The binder covers a mixed surface on YhdW, a putative glycerophosphodiester phosphodiesterase from Bacillus subtilis: a helix with exposed hydrophobic side chains, flanked by loops bearing aromatic and acidic residues. None of these binders has been made or assayed, so every structure and outcome here is a prediction.

Target sequence: MYIIAHRGASGYAPENTIAAFDLAVKMNADMIELDVQLTKDRQIVVIHDDRVDRTTNGSGFVKDFTLEELQKLDAGSWYGPAFQGERIPTLEAVLKRYHKKIGLLIELKGHPSQVGIEEEVGQLLGQFSFSINNIVQSFQFRSVQRFRELYPSIPTAVITRPNFGMLSRNQMKAFRSFANYVNIKHTRLNRLMIGSINKNGLNIFAWTVNNQKTAAKLQAMGVDGIVTDYPDFIIKDGKHENI

The starting minibinder, 73 residues long: GKLTHAERIRLTRRVIRLLARALPAPPGQAEREYKLAAREIRRALRKIPREDSLTRRIVRFFLELLKARHRER

Structure prediction before any mutation:
Amino acid sequence: MYIIAHRGASGYAPENTIAAFDLAVKMNADMIELDVQLTKDRQIVVIHDDRVDRTTNGSGFVKDFTLEELQKLDAGSWYGPAFQGERIPTLEAVLKRYHKKIGLLIELKGHPSQVGIEEEVGQLLGQFSFSINNIVQSFQFRSVQRFRELYPSIPTAVITRPNFGMLSRNQMKAFRSFANYVNIKHTRLNRLMIGSINKNGLNIFAWTVNNQKTAAKLQAMGVDGIVTDYPDFIIKDGKHENI
Amino acid sequence: GKLTHAERIRLTRRVIRLLARALPAPPGQAEREYKLAAREIRRALRKIPREDSLTRRIVRFFLELLKARHRER
Repeated sequence: MYIIAHRGASGYAPENTIAAFDLAVKMNADMIELDVQLTKDRQIVVIHDDRVDRTTNGSGFVKDFTLEELQKLDAGSWYGPAFQGERIPTLEAVLKRYHKKIGLLIELKGHPSQVGIEEEVGQLLGQFSFSINNIVQSFQFRSVQRFRELYPSIPTAVITRPNFGMLSRNQMKAFRSFANYVNIKHTRLNRLMIGSINKNGLNIFAWTVNNQKTAAKLQAMGVDGIVTDYPDFIIKDGKHENI
Repeated sequence: GKLTHAERIRLTRRVIRLLARALPAPPGQAEREYKLAAREIRRALRKIPREDSLTRRIVRFFLELLKARHRER
């Protein structure tokens, strides 16, 4: 089962920062999950909210800042004094640091200011040689379809929260036509849904799983991975390390 | 053996608190607070069982972060 660090090791360090990503690598996460958006000058930055207010010392919408303005903000002190001076990263800086170390699960945002983000992300990914596959995901099914059409060699995922434990056969057929993964809120998963998804040749990452008992249950039910704030809380098979 | 996850969380958070105390210290106290925090983190690192490579990597990560941030100020 894959262990995916949600915005990095965000249970211990400020989300979507180099500190959180470096820590996820030190914890032997299989992938880093992160969120990308476009700035006013169309640079790709790594941040979850459409505003900077929650995770920086600044105020305003990401779309209204240039990259230069964003990079003056402190993205660590909101989490704690140990992390003062962390910056909002560019996706390019993240790729330069990690393309030979760990795979990325990259979430595209669907706000109207993000038109063209599929092309920007795909072109940037094409500039790097990766040792480990990346996956591009979105809640916006059209963005996943668009990305798959433009960059068919890069695995894609749909993010969703199915109502009352159901995915229809028509939804499954549609997802199979443009995605490799269906990444589902863990509270919406059940054994029948997982079995059906697997029979359709799709993989599942469950999100966001921060409880060891829940993670063990999902693993036994056949999910392919979990997205977690605590990539160290899941003990991988390390029999030779324990012997 | 290895620390349990609960033990590792408590240790990791204690180490983070040592950084949080030391790094905001005013210039007249910065070197002293750094040395105190670094000493406590190194003491904690020595108490981690050798076979607990994960916990040792995490604590070392924060020791190096402390050093880097101190050097920058």

The binder's first helix runs past the target's Asp232, Tyr12 and Pro81, while its third lies against the target's Leu23, Met27 and Phe83. Edits always name binder residues, and each variant is built on and compared with the incumbent, the best design so far.

What does p.Leu23Thr + p.Leu54Tyr do?

Result: The variant underperforms in silico, and the start stays. Binder position 23 trades the target's Ala82 for Pro81 and Gln84. The binder's Tyr54 keeps leucine's contact with target Met27, hydrogen-bonds to its backbone and reaches Asp232 and Ile235. Binder Leu19 and Pro24 lose their packing, which may outweigh those additions.

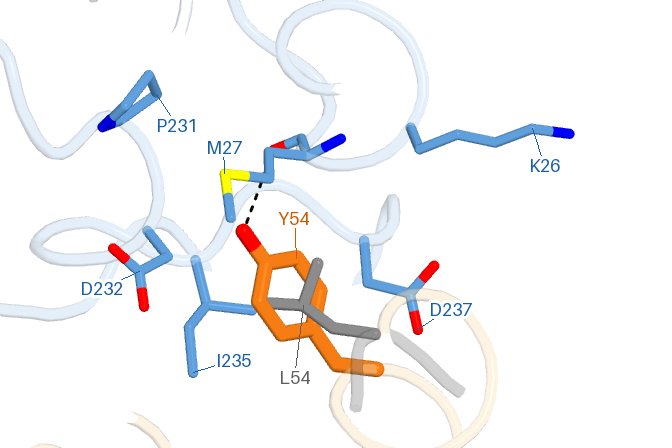
The p.Leu54Tyr edit, old side chain gray and new orange, with target residues including Met27, Asp232 and Ile235 in blue. Here and below, any dashes link polar atoms that lie close in one sampled model; a bond that most other predictions lack is treated as absent in the text.

How does p.Pro24Ser fare?

Result: It ranks better and becomes the incumbent. Proline rests against target Pro81, whereas serine only grazes it, and binder His5 gains a hydrogen bond to target Tyr12. Removing a rigid proline may let the first helix settle differently.

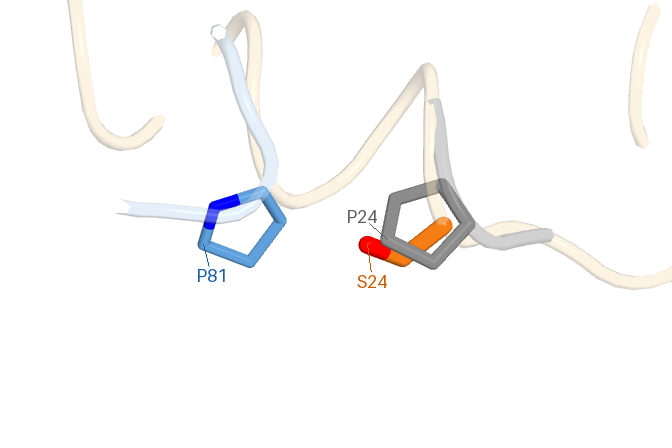
The p.Pro24Ser edit beside target Pro81.

What about p.Arg8Glu + p.Leu23Trp + p.Leu54His + p.Arg69Asn?

Result: A large predicted loss rules it out. The binder cannot be placed reliably, so its new contacts are unknown. The original arginines form salt bridges with target Asp232 and Glu86. Losing both is a plausible cause, though the other edits may share the blame.

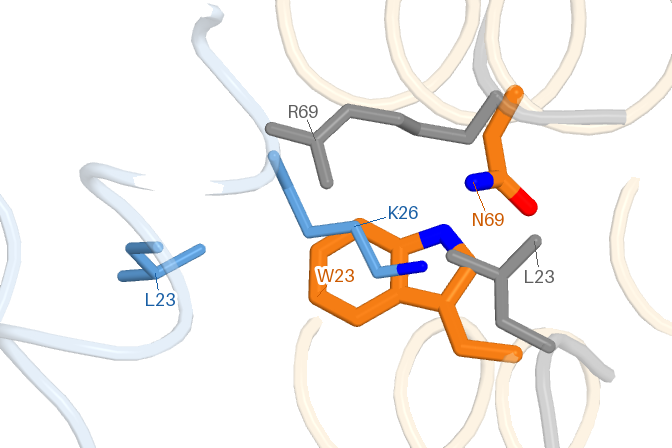
The p.Arg69Asn and p.Leu23Trp edits with target Leu23 and Lys26, the old binder overlaid on the new pose.

Where does p.Ala20Gly + p.Glu64Asp land?

Result: It outperforms the incumbent in silico and replaces it. Glycine loosens alanine's contact with target Pro81, and binder position 64 has no lasting target contact either way. The backbone of binder Leu23 gains a hydrogen bond to target Gln84, perhaps reflecting a closer approach to that loop.

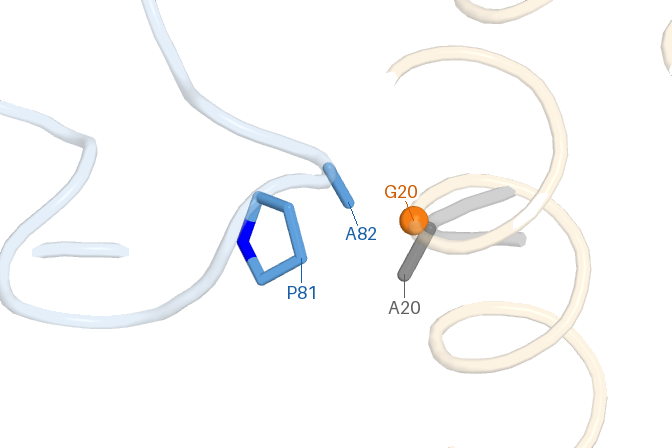
The p.Ala20Gly edit near target Pro81 and Ala82.

What follows from p.Arg57Met?

Result: The ranking is essentially unchanged, so the incumbent stays. Arginine hydrogen-bonds to the backbone of target Lys26, while methionine lies against that residue, apparently an even exchange.

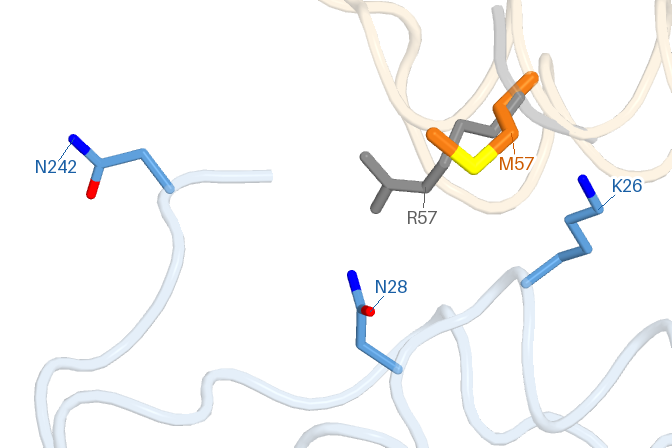
The p.Arg57Met edit with target Lys26 and Asn28.

How does p.Ile9Arg + p.Leu19Met + p.Leu36Arg compare?

Result: This is a predicted gain, and all three edits carry forward. Binder Arg9 retains isoleucine's contact with target Tyr12 and also lies against Tyr230. Methionine, like leucine, touches target Ala82, and binder position 36 stays off the interface. A long cationic side chain suits aromatic rings, but its contribution is not isolated here.

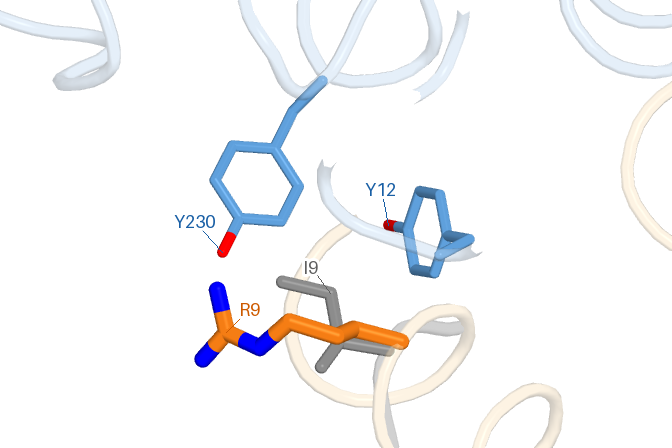
The p.Ile9Arg edit with target Tyr12 and Tyr230.

What happens with p.His5Arg + p.Gln29Arg + p.Ser53Pro?

Result: It ranks worse and is set aside. Binder His5 hydrogen-bonds to the target's Tyr12 and Asp232 and nestles against Tyr230 and Phe233; arginine keeps only Phe233. Binder Pro53 newly touches target Asp237, and binder position 29 remains uninvolved. The lost histidine contacts seem the likeliest cost.

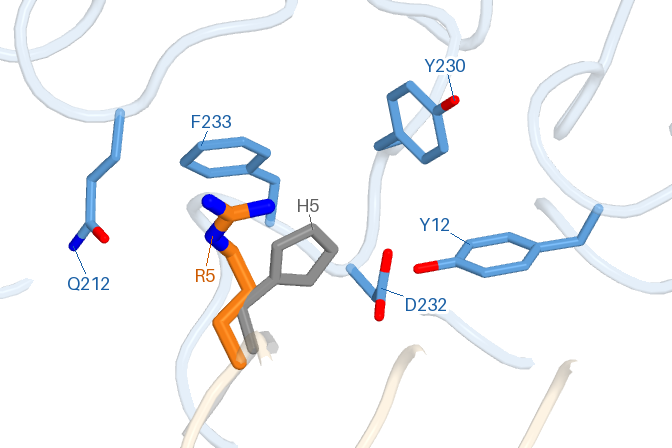
The p.His5Arg edit among target Tyr12, Tyr230, Asp232 and Phe233.

And p.His5Phe + p.Lys35Arg?

Result: A slight predicted gain makes this the incumbent. Phenylalanine gives up histidine's hydrogen bonds but keeps its packing against the target's Tyr230, Asp232 and Phe233, adding Gln212. Binder position 35 has no steady contact before or after. The ring's fit may matter more than those hydrogen bonds.

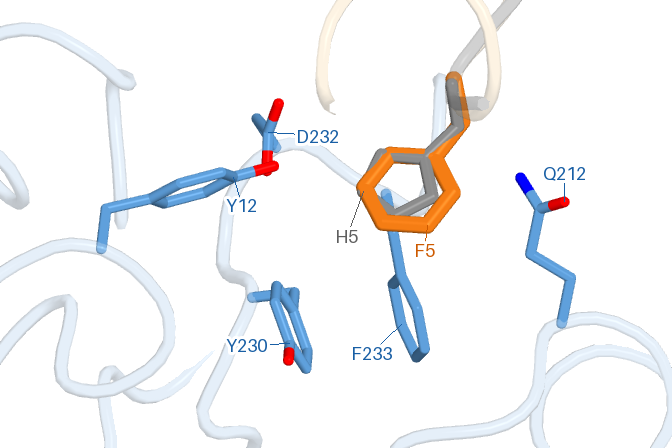
The p.His5Phe edit among target Gln212, Tyr230, Asp232 and Phe233.

How does p.Phe5Leu + p.Arg13Leu + p.Ser24Trp + p.Leu54Ser do?

Result: It ranks far worse and is dropped. Binder Leu5 loses the target's Tyr230 and Asp232, and binder Leu13 loses arginine's hydrogen bond to the target's Gly11 backbone. The tryptophan and serine, replacing residues with only glancing contacts, bond to the backbones of target Pro81 and Lys236, apparently without compensating.

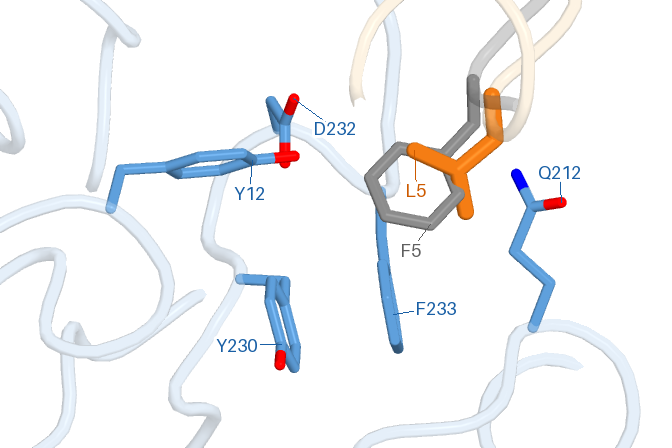
The p.Phe5Leu edit with target Gln212, Tyr230, Asp232 and Phe233.

What does p.Phe5Arg do alone?

Result: It underperforms in silico, so phenylalanine stays. Arginine hydrogen-bonds to the target's Gln212 and touches Phe233, but lets go of Tyr230 and Asp232. This single edit suggests that a flat ring fills the site better than a flexible cation, even with an aspartate nearby.

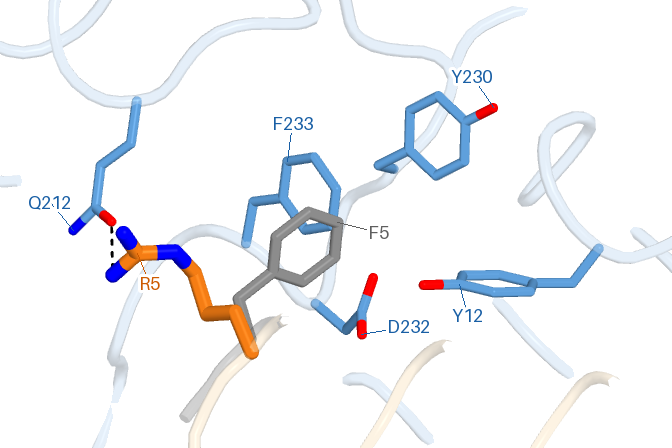
The p.Phe5Arg edit with target Gln212, Tyr230, Asp232 and Phe233.

Where does p.Arg9Lys + p.Arg57Ala rank?

Result: About level with the incumbent, which remains. Lysine still lies against the target's Tyr12 and Tyr230, without arginine's hydrogen bond to the latter. Alanine touches target Lys26 instead of bonding to its backbone. Neither bond appears essential.

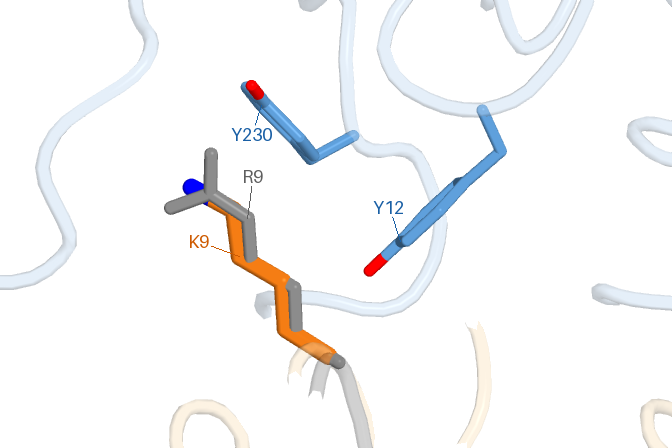
The p.Arg9Lys edit beside target Tyr12 and Tyr230.

And p.Arg57Ala by itself?

Result: There is no appreciable predicted change, and the edit is not kept. Simple contact again replaces the hydrogen bond to target Lys26. With methionine and alanine both tolerated, this binder position seems to contribute little.

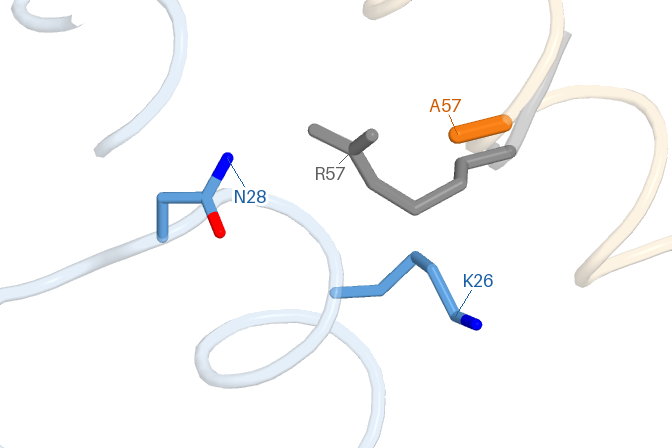
The p.Arg57Ala edit near target Lys26 and Asn28.

What comes of p.Arg9Lys + p.Arg13Tyr + p.Phe62Trp?

Result: A near tie in silico leaves the incumbent in place. Binder Tyr13 preserves the bond to target Gly11, and binder Trp62 preserves packing with target Leu23 and Phe83. Both new rings reach target Tyr12, but the lysine loses it and binder Met19 leaves target Ala82, so the changes may cancel.

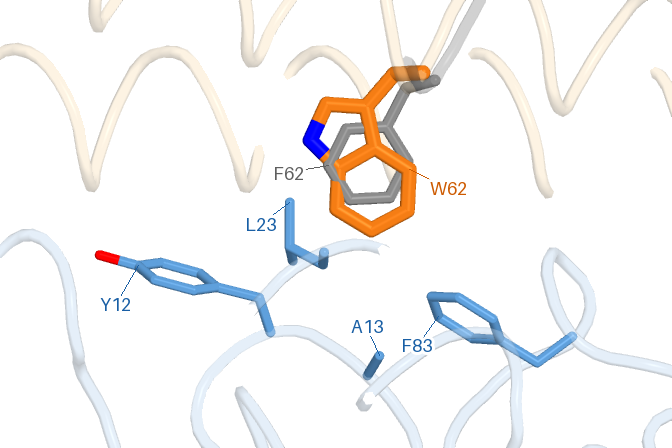
The p.Phe62Trp edit with target Tyr12, Leu23 and Phe83.

How about p.Gln29Ala + p.Arg57Ala + p.Arg69Lys?

Result: It ranks about the same and is not adopted. Neither alanine holds a target contact, so the bond to target Lys26 goes. Binder Lys69 maintains the salt bridge to the target's Glu86 and also meets Ala82, Phe83 and the Gln84 backbone, suggesting that either positive side chain serves.

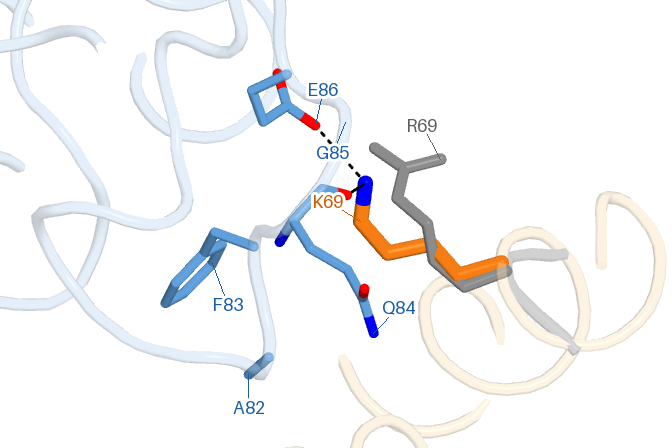
The p.Arg69Lys edit along the target loop from Ala82 to Glu86.

What does p.Arg9Lys + p.Arg13Phe + p.Arg57Ala + p.Leu65Tyr yield?

Result: It slightly outperforms the incumbent in silico and takes over. Binder Tyr65 keeps leucine's contact with the target's Phe83, adds Ala19 and hydrogen-bonds to Glu86. Binder Phe13 exchanges the bond to target Gly11 for packing against Tyr12. The lysine and alanine edits are neutral as a pair, which points to the new rings without separating their effects.

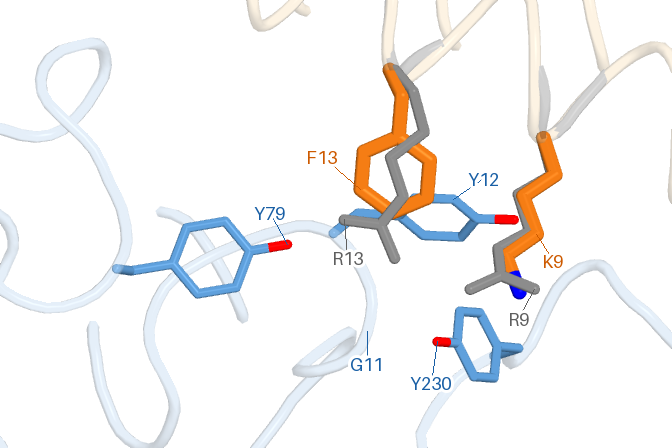
The p.Arg9Lys and p.Arg13Phe edits with target Gly11, Tyr12, Tyr79 and Tyr230.

What is the effect of p.Arg42Lys + p.Ser53Arg?

Result: The ranking hardly moves, and the incumbent holds. Binder position 42 stays out of contact. Unlike serine, binder Arg53 engages the target, forming a salt bridge with Asp237, but the target's positive Lys239 is close by and may offset the attraction.

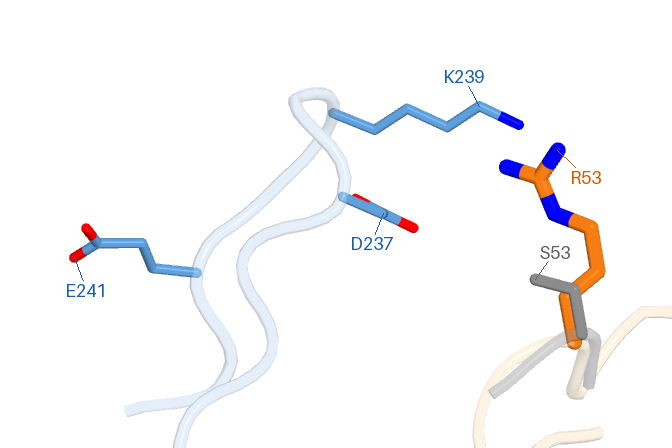
The p.Ser53Arg edit near target Asp237, Lys239 and Glu241.

How does p.Phe5Lys + p.Lys9Ile + p.Tyr65Val fare?

Result: The predicted loss is large, and no edit is kept. Binder Lys5 hydrogen-bonds to the target's Gln212 and Phe233 backbone but abandons Tyr230 and Asp232. Isoleucine swaps target Tyr230 for Phe233, and the short valine retains none of tyrosine's contacts. Thinner packing on both helices probably contributes.

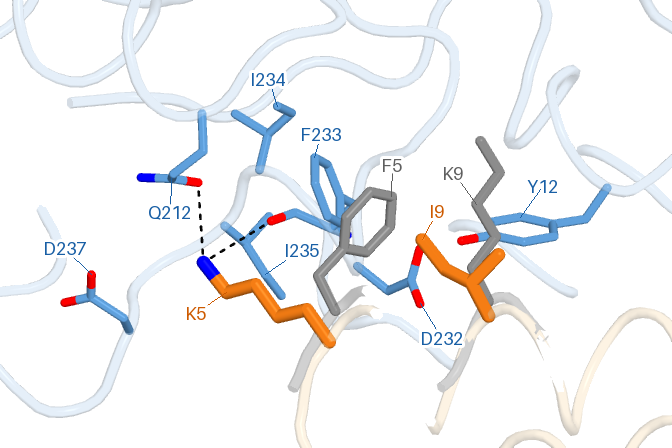
The p.Phe5Lys and p.Lys9Ile edits with target Tyr12, Gln212, Asp232 and Phe233.

The best design overall is the incumbent completed by p.Arg9Lys + p.Arg13Phe + p.Arg57Ala + p.Leu65Tyr. It ranks far better than the start, with a confidently predicted interface.

Its sequence: GKLTFAERKRLTFRVIRLMGRALSAPPGQAEREYRRAAREIRRALRKIPREDSLTRAIVRFFLDYLKARHRER

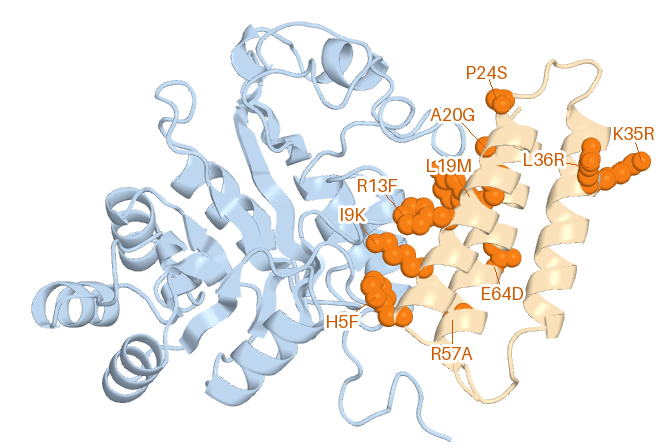
The final complex, target pale blue and binder pale orange, with side chains that differ from the start as orange spheres.

On the binder's first helix, the predictions favor phenylalanine at position 5, against the target's Gln212, Tyr230, Asp232 and Phe233, and arginine at 8, paired with target Asp232. They also favor a long cation at binder position 9, beside target Tyr12 and Tyr230. Binder position 13 accepts arginine or an aromatic ring, and small residues appear to suit 20 and 24, near target Pro81.

On the third helix, the favored design keeps hydrophobic side chains at binder positions 54, 58, 61 and 62, covering the target's Leu23, Met27 and Phe83. Binder Tyr65 and a positive residue at 69 both engage target Glu86, while binder position 57 is permissive.

The clearest thing to avoid is a flexible cation in place of the ring at binder position 5. Combined edits also caution against shrinking binder position 65 or stripping the positive charges from 8 and 69. In these models, new hydrogen bonds do not make up for losing the aromatic packing at binder position 5.